User: The target is FabG, the bacterial 3-oxoacyl-[acyl-carrier-protein] reductase, and the design is an 85-residue minibinder.

Target sequence: MEHQLTHRLNGEIALVTGGGTGLGRAIAISLADAGAKVCIAGRRREPLAAVVEAIGEDRCCAVCGDVTKAEDRAAMIAAARDTFANPISILVNNAGINIKKPALEVEDALFQQVMEIHVNAAFALSRDVAPSMLKNRRGSILFLASMASYMGVPQIVSYTAAKCAVVGLTRALAAEWSADGVRVNAVAPGWIESPMTSKALDSDPQRKQKVFSRTPMGSMGKPNDIGRAIVFLCSADAGFITGQVLPVDGGASIGF

Starting design: MFNFEPEYLDNDEIDELGLLVLDYIEALENGDYEVYDEAYEALEFIFDKIMPGDKEIDPSTVKDPEDLAKKLSKAIDNLIDLMNF

The two are predicted to dock like this:
């Protein structure tokens, strides 16, 4: 009986972009722990290799590539399919960048680059995996939204625009594909621990108190809080959930 | 070793940079000024590539090692924000 409550994603094949680091690493590990085979993609080989080692080569493979390049997206899809002998059934669009710059100084090229990575590349990859999902009437596509999808933050105007656009992608693709068995959702992380944030807060009690006060639950979330939420959204337990943005944020988006 | 020159950093690269900066701050606060040149270069990189135009961390205004540590600490606050949005 207890073993029947694990492996909720047995038979699933996931592609996770930005999968070697931070949230992407935690997402990949959580999906694999739930029974999925996981292909991770990212720009740097060493972080990807570390995740493959942590999960095991029988359940995880890696592709070094840039999501903004069509040939690299094709290579990611082919690697997942060829390694695990089945088409992708879960896509997690996690790759991204950010820069802090006053709005008056944001050049057109910077704005376009942020949109290209977060919006255009994520849509293109979703479009490229969707035909097999629609044919099989089985699939889950996840986008990473942000607290910036809910609120304005100074000096990240292009990121904020992109993360609002991702909510639009989530809704539009769910409306178009859900009737054919493909669910499309997003997760909006709140304040989530990393090695840097843990060290910075542990060494500075005033900084710690300031950062913790931003979250109604009174602490930072862990990367695994995001991973577990994504496992749920990909599972049969979320079978009537599509087109939604799930904040995993300790209440940050609705109060203080 | 990087074989590319990314225009902007992802969260992992920001996290790695932040850990290095925290080590420099600790060293400077303990009076270990042998790291001064490396710490100054880290501030320049943050100012030039991650937070251009942030006058509170402008490297040209650094007066002494204590001021460098304060500017790096301000940069850490900004890196934490950037990673969590």
């Amino acid at each position: 009986m207890e073993h029947q409550l694990t492996h909720r994603l047995n038979g699933e094949i996931a592609l996770v972009t930005g999968g070697g680091t931070g949230l992407g690493r935690a997402i990949a590990i959580s999906l694999a722990d739930a029974g999925a085979k996981v292909c991770i993609a990212g720009r740097r080989r060493e972080p990807l290799a570390a995740v493959v080692e942590a999960i095991g080569e029988d359940r995880c493979c890696a592709v070094c590539g840039d999501v903004t390049k069509a040939e690299d997206r094709a290579a990611m899809i082919a690697a997942a399919r060829d390694t695990f002998a089945n088409p992708i059934s879960i896509l997690v669009n996690n790759a991204g960048i950010n820069i802090k710059k006053p709005a008056l100084e944001v050049e057109d090229a910077l704005f376009q680059q942020v949109m290209e990575i977060h919006v255009n590349a994520a849509f293109a990859l979703s479009r490229d995996v969707a035909p097999s999902m629609l044919k099989n009437r089985r699939g889950s596509i996840l986008f990473l939204a942000s607290m910036a999808s809910y609120m304005g933050v100074p000096q990240i105007v292009s990121y904020t625009a992109a993360k609002c656009a991702v909510v639009g992608l989530t809704r539009a693709l769910a409306a178009e594909w859900s009737a054919d068995g493909v669910r499309v959702n997003a997760v909006a992380p709140g304040w989530i621990e990393s090695p840097m944030t843990s060290k910075a807060l542990d060494s500075d009690p005033q900084r710690k108190q300031k950062v913790f006060s931003r979250t109604p639950m009174g602490s930072m979330g862990k990367p695994n809080d995001i991973g577990r939420a994504i496992v749920f959204l990909c599972s049969a337990d979320a079978g009537f959930i599509t087109g939604q943005v799930l904040p995993v944020d300790g209440g940050a988006s609705i109060g203080f | 070793m990087f074989n590319f020159e990314p225009e902007y950093l992802d969260n992992d690269e920001i996290d790695e940079l932040g850990l290095l900066v925290l080590d420099y701050i600790e060293a400077l606060e303990n009076g270990d000024y042998e790291v001064y040149d490396e710490a100054y270069e880290a501030l320049e990189f943050i100012f030039d590539k991650i937070m251009p135009g942030d006058k509170e961390i402008d490297p040209s205004t650094v007066k002494d090692p204590e001021d460098l540590a304060k500017k790096l600490s301000k940069a850490i606050d900004n890196l934490i924000d950037l990673m969590n949005f």

How does the binder sit?

Advisor: Its first helix runs past the target's R43 and R44 and along the stretch from S194 to A200. Its third helix meets the target's M196, R207 and R214, ending with F85 among hydrophobic side chains. All structures and binding effects here are computed, and none has been tested by experiment.

User: What happens on changing the binder's E to Q at position 13?

Advisor: The change is predicted to be neutral. E13, in the first helix, forms a salt bridge with target R43, whereas the uncharged Q13 rests against target R44. That bridge appears dispensable, and the starting design remains the current lead.

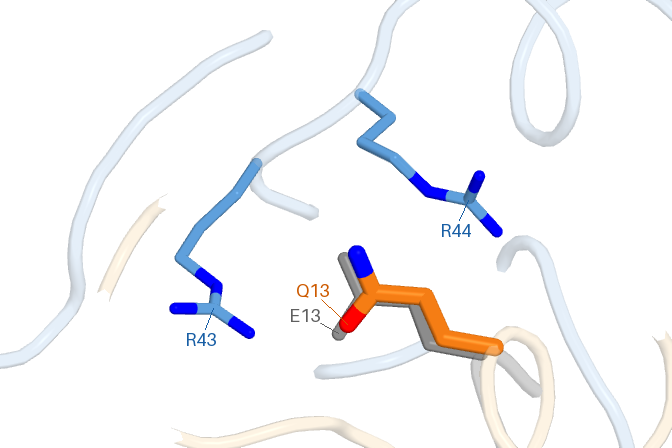
E to Q at position 13 beside target R43 and R44, with the old side chain gray, the new one orange and target residues blue. These views use one predicted model apiece and draw its polar contacts as dashes; a bond that most other predictions lack is treated as absent in the text.

User: And N to S at position 84?

Advisor: Predicted binding is unchanged, so the current lead stays. Near the binder's C-terminus, the shorter serine still touches target W191 but loses asparagine's hydrogen bond to the target's I192 backbone. New contacts elsewhere, including binder F85 with target A148, may compensate.

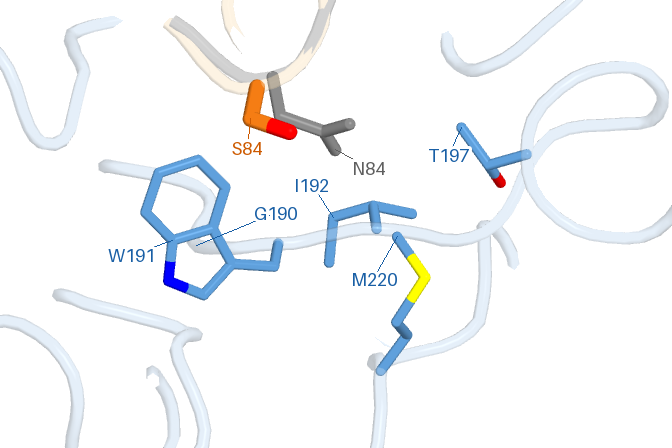
N to S at position 84, with target W191 and I192.

User: What about D to Y at position 12?

Advisor: This variant is predicted to be neutral and is not kept. In the first helix, D12 touches target T21 and pairs with target R44. Tyrosine lies against both and reaches target P47, but the R44 salt bridges from binder positions 12 and 16 disappear. Added packing may offset the lost charge pairing.

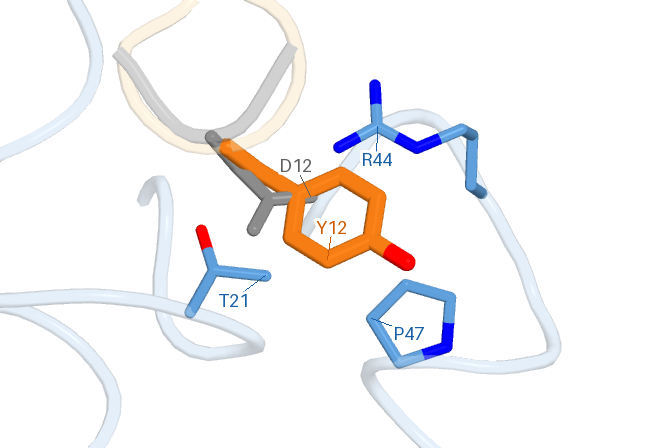
D to Y at position 12, with target T21, R44 and P47.

User: How does L to E at position 82 fare?

Advisor: Predicted binding is reduced, and the change is dropped. From the third helix, L82 sits against target N98 and I99, while glutamate keeps only N98. A charged group is probably a poor substitute for leucine beside the nonpolar I99.

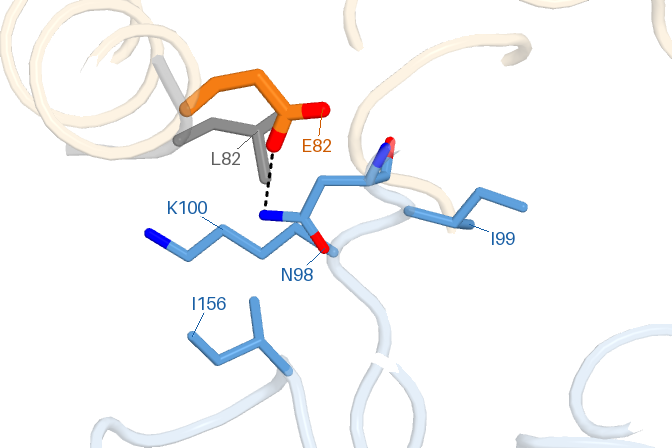
L to E at position 82, with target N98, I99 and K100.

User: Suppose N to D at position 78 comes with L to Q at position 79?

Advisor: Together they leave predicted binding unchanged, and neither is kept. Both lie in the third helix. D78 turns a hydrogen bond with target K100 into a salt bridge, and Q79 touches target M196 as leucine does. However, binder K74 now lies near the like-charged K100, and binder I76 and M83 lose contacts, so gains and losses may cancel.

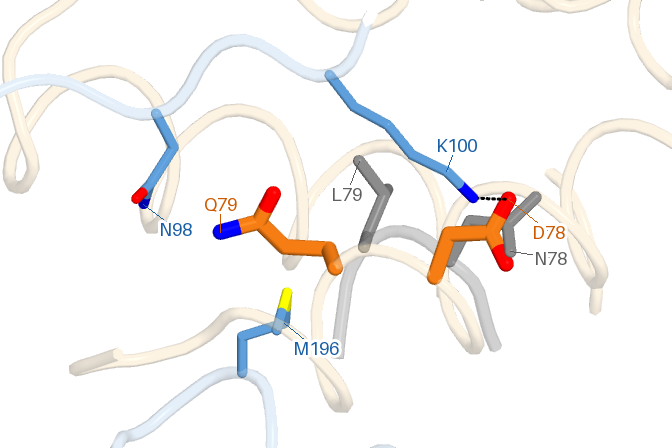
N to D at position 78 and L to Q at position 79, with target K100 and M196.

User: What of D to A at position 12 with I to V at position 50?

Advisor: The pair is predicted to be beneficial and becomes the current lead. A12 gives up the salt bridge with target R44 but still touches target T21. V50, in the second helix, preserves the backbone hydrogen bond with target K100, and nearby binder P52 gains contact with target I99. Smaller side chains may let the binder settle more comfortably, though neither change can be credited alone.

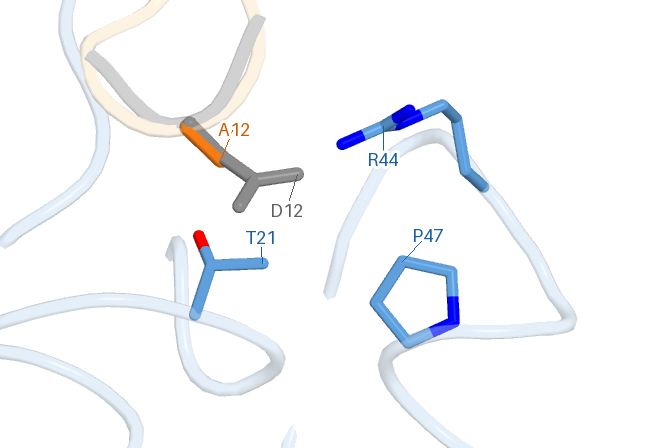
D to A at position 12, with target T21, R44 and P47.

User: And then A to V at position 12?

Advisor: Valine is predicted to be deleterious, so alanine stays. Both touch target T21, and the contacts do not explain the difference. Valine's branching may fit less well here, and it generally favors helices less than alanine does.

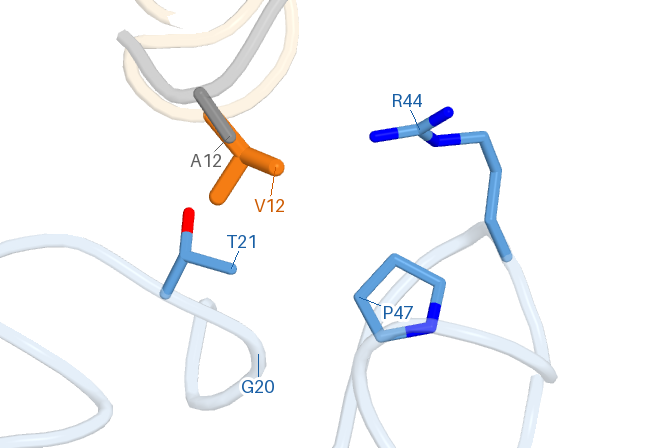
A to V at position 12, with target T21 and R44.

User: What does M to I at position 83 do?

Advisor: Predicted binding is improved, making this the current lead. Either side chain reaches from the third helix to target M196. With isoleucine, binder L82 gains a backbone hydrogen bond to target N98 and binder M51 meets target K100, although first-helix contacts with target N98 and P195 lapse. The less flexible hydrophobic residue may seat the helix end better.

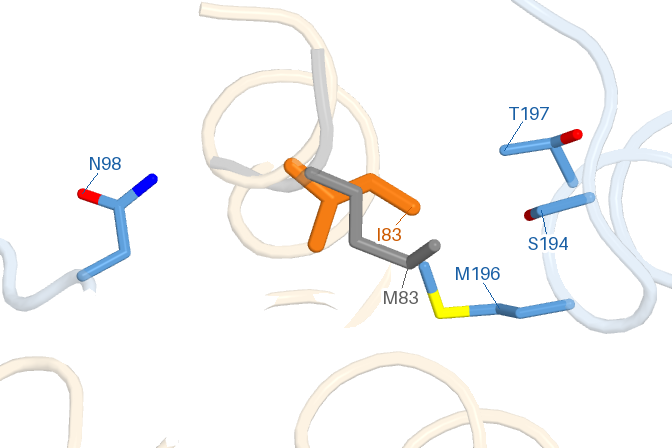
M to I at position 83, with target N98 and M196.

User: How about D to M at position 54?

Advisor: No change in binding is predicted, and the current lead stands. D54, in the loop after the second helix, has no lasting partner on the target. Methionine reaches target K100 and Q155, but touching these polar residues seems to add little.

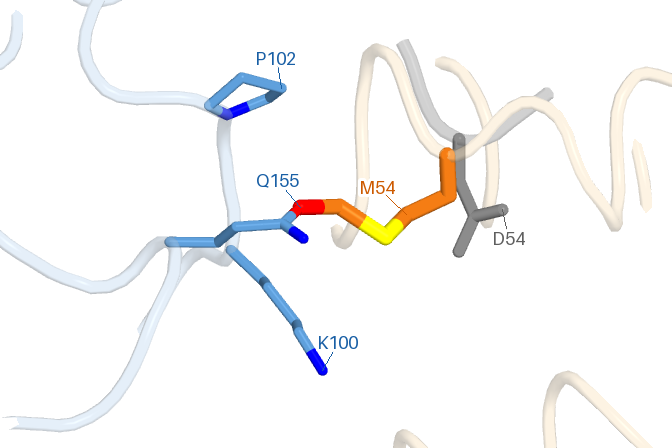
D to M at position 54, with target K100, P102 and Q155.

User: What if L to R at position 9, N to H at position 11 and D to M at position 81 are combined?

Advisor: The combination is predicted to be strongly deleterious and is discarded. At loop position 9, the backbone hydrogen bond shifts from target N98 to target G96. H11, in the first helix, loses asparagine's bond to N98. M81 touches target W191 but cannot form the salt bridge with target R214. Binder V50 also loses its bond to target K100. Disrupted pairing along the target's N98 loop is a plausible cause, but no single change is isolated.

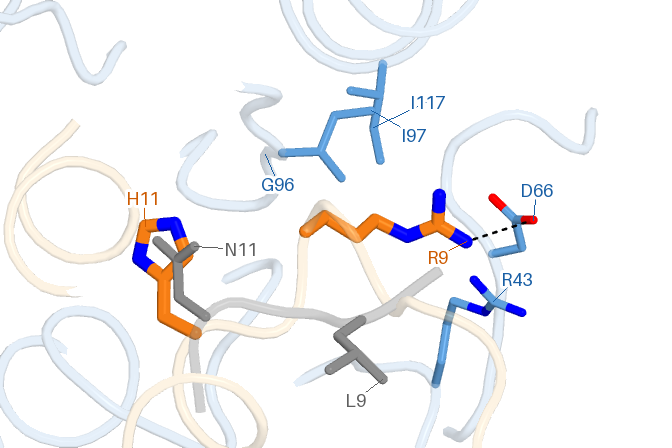
L to R at position 9 and N to H at position 11, with the old binder overlaid on the new pose near target R43, G96 and I97.

User: What about A to H at position 12?

Advisor: Predicted binding is reduced, so alanine is retained. Histidine keeps the contact with target T21 and adds a hydrogen bond to target R44, yet binder M51 and L82 lose their hold on target K100, and L82 its bond to target N98. A local gain may be shifting the binder elsewhere. Size alone is an incomplete explanation, since tyrosine does about as well as aspartate here.

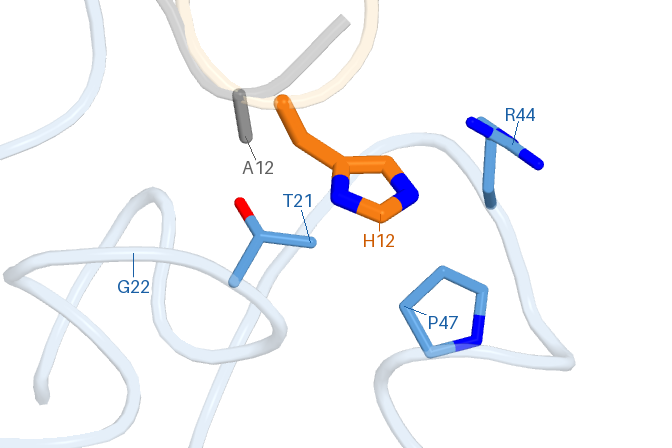
A to H at position 12, with target T21 and R44.

User: And Y to V at position 8 with D to V at position 15?

Advisor: These are predicted to be deleterious together and are not kept. In the N-terminal loop, V8 still meets target I97, I99 and Q113, and adds N98, but falls short of L110, which tyrosine reaches. In the first helix, V15 touches target P195 and M196 but loses aspartate's hydrogen bonds to target S194 and the M196 backbone. Binder E13 also leaves target R44. Any of these losses could contribute.

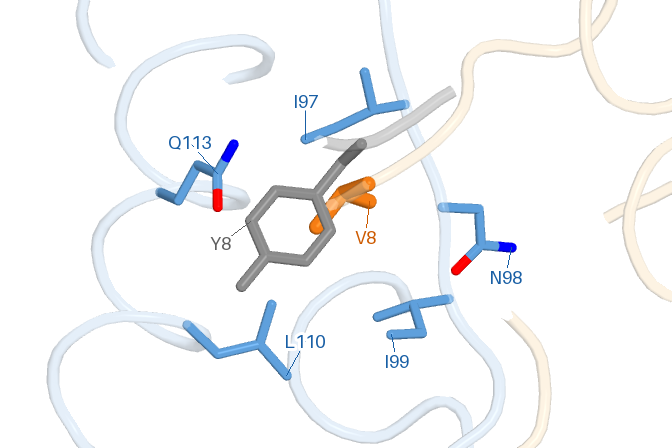
Y to V at position 8, with target I97, I99, L110 and Q113.

User: What comes of D to M at position 54, N to S at position 78 and D to E at position 81?

Advisor: Predicted binding is improved, and this variant becomes the current lead. M54 has no consistent target contact here, and S78 only grazes target K100, to which asparagine hydrogen bonds. The longer E81 preserves the salt bridge with target R214 while also lying against target W191. That double role is a plausible source of the gain, given that M54 alone is neutral, but the contributions cannot be separated.

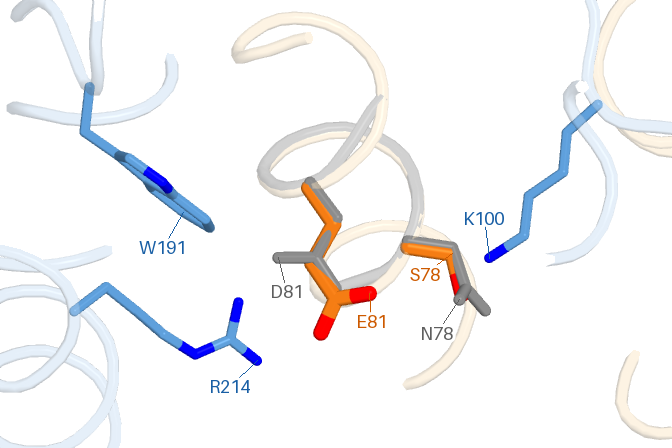
D to E at position 81 and N to S at position 78, with target K100, W191 and R214.

User: How about D to I at position 15, E to Q at position 16 and G to Y at position 53?

Advisor: Predicted binding is sharply reduced, leaving the current lead in place. I15 touches target S194 but loses the hydrogen bonds to it and to target M196. Q16 replaces a salt bridge to target R44 with a hydrogen bond. Loop residue Y53 spreads over target K100, K101, P102 and Q155, where glycine makes little contact. Both variants that remove D15 fare worse, suggesting its bonds matter, though both carry other changes.

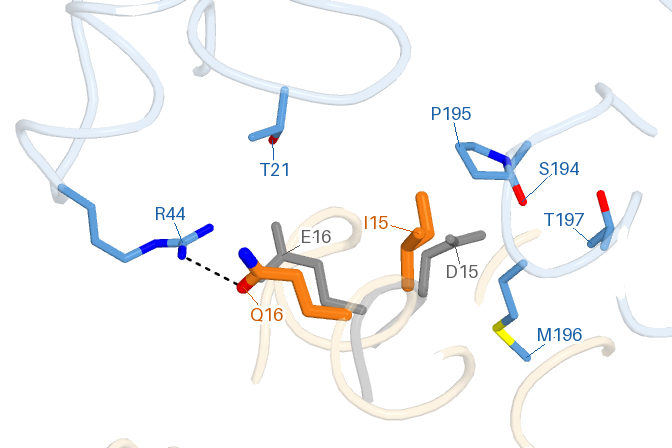
D to I at position 15 and E to Q at position 16, with target R44, S194 and M196.

User: And P to D at position 52 with F to H at position 85?

Advisor: This pair is predicted to be severely deleterious and is not adopted. Loop residue P52 rests on target I99 and K101. F85 nestles among target M147, V153, I156 and W191, its backbone hydrogen bonding to target S146 and Y159. Neither replacement holds a stable contact. More polar side chains probably suit these sites poorly, though the blame cannot be divided.

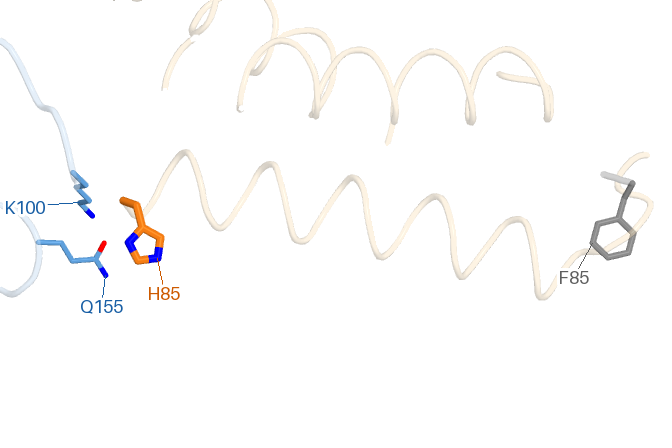
F to H at position 85, with the old binder overlaid on the new pose near target K100 and Q155.

User: Which design is best overall, and what does this target want?

Advisor: The best carries A12, V50, M54, S78, E81 and I83. Its predicted binding is greatly improved over the start, with a confidently modeled interface.

Final design: MFNFEPEYLDNAEIDELGLLVLDYIEALENGDYEVYDEAYEALEFIFDKVMPGMKEIDPSTVKDPEDLAKKLSKAIDSLIELINF

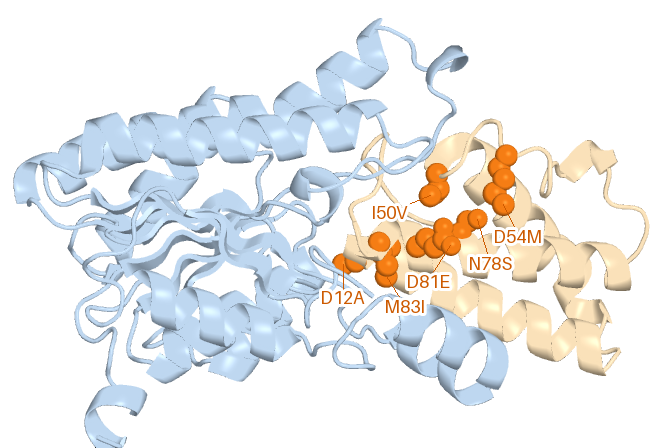
The final complex, with the target pale blue, the binder pale orange and side chains that differ from the start as orange spheres.

The predictions favor hydrophobic contacts framed by well-placed polar bonds. On the binder, that means aromatic F85 in the pocket by target W191, Y8 reaching target L110, I83 against target M196, and nonpolar L82 and P52 along the target's N98 to K101 loop, where binder L9, N11 and V50 supply hydrogen bonds. Acidic residues suit position 15, bonding to target S194 and M196, and position 81, pairing with target R214. Support for positions 82 and 83 comes from single changes, while the rest comes from combined changes and contacts.

At binder position 12, alanine is favored over valine or histidine. The predictions also discourage glutamate at 82, and variants that strip D15 of its hydrogen bonds or make positions 52 and 85 more polar. Extra contacts at the edge, as at position 54, bring no predicted benefit by themselves.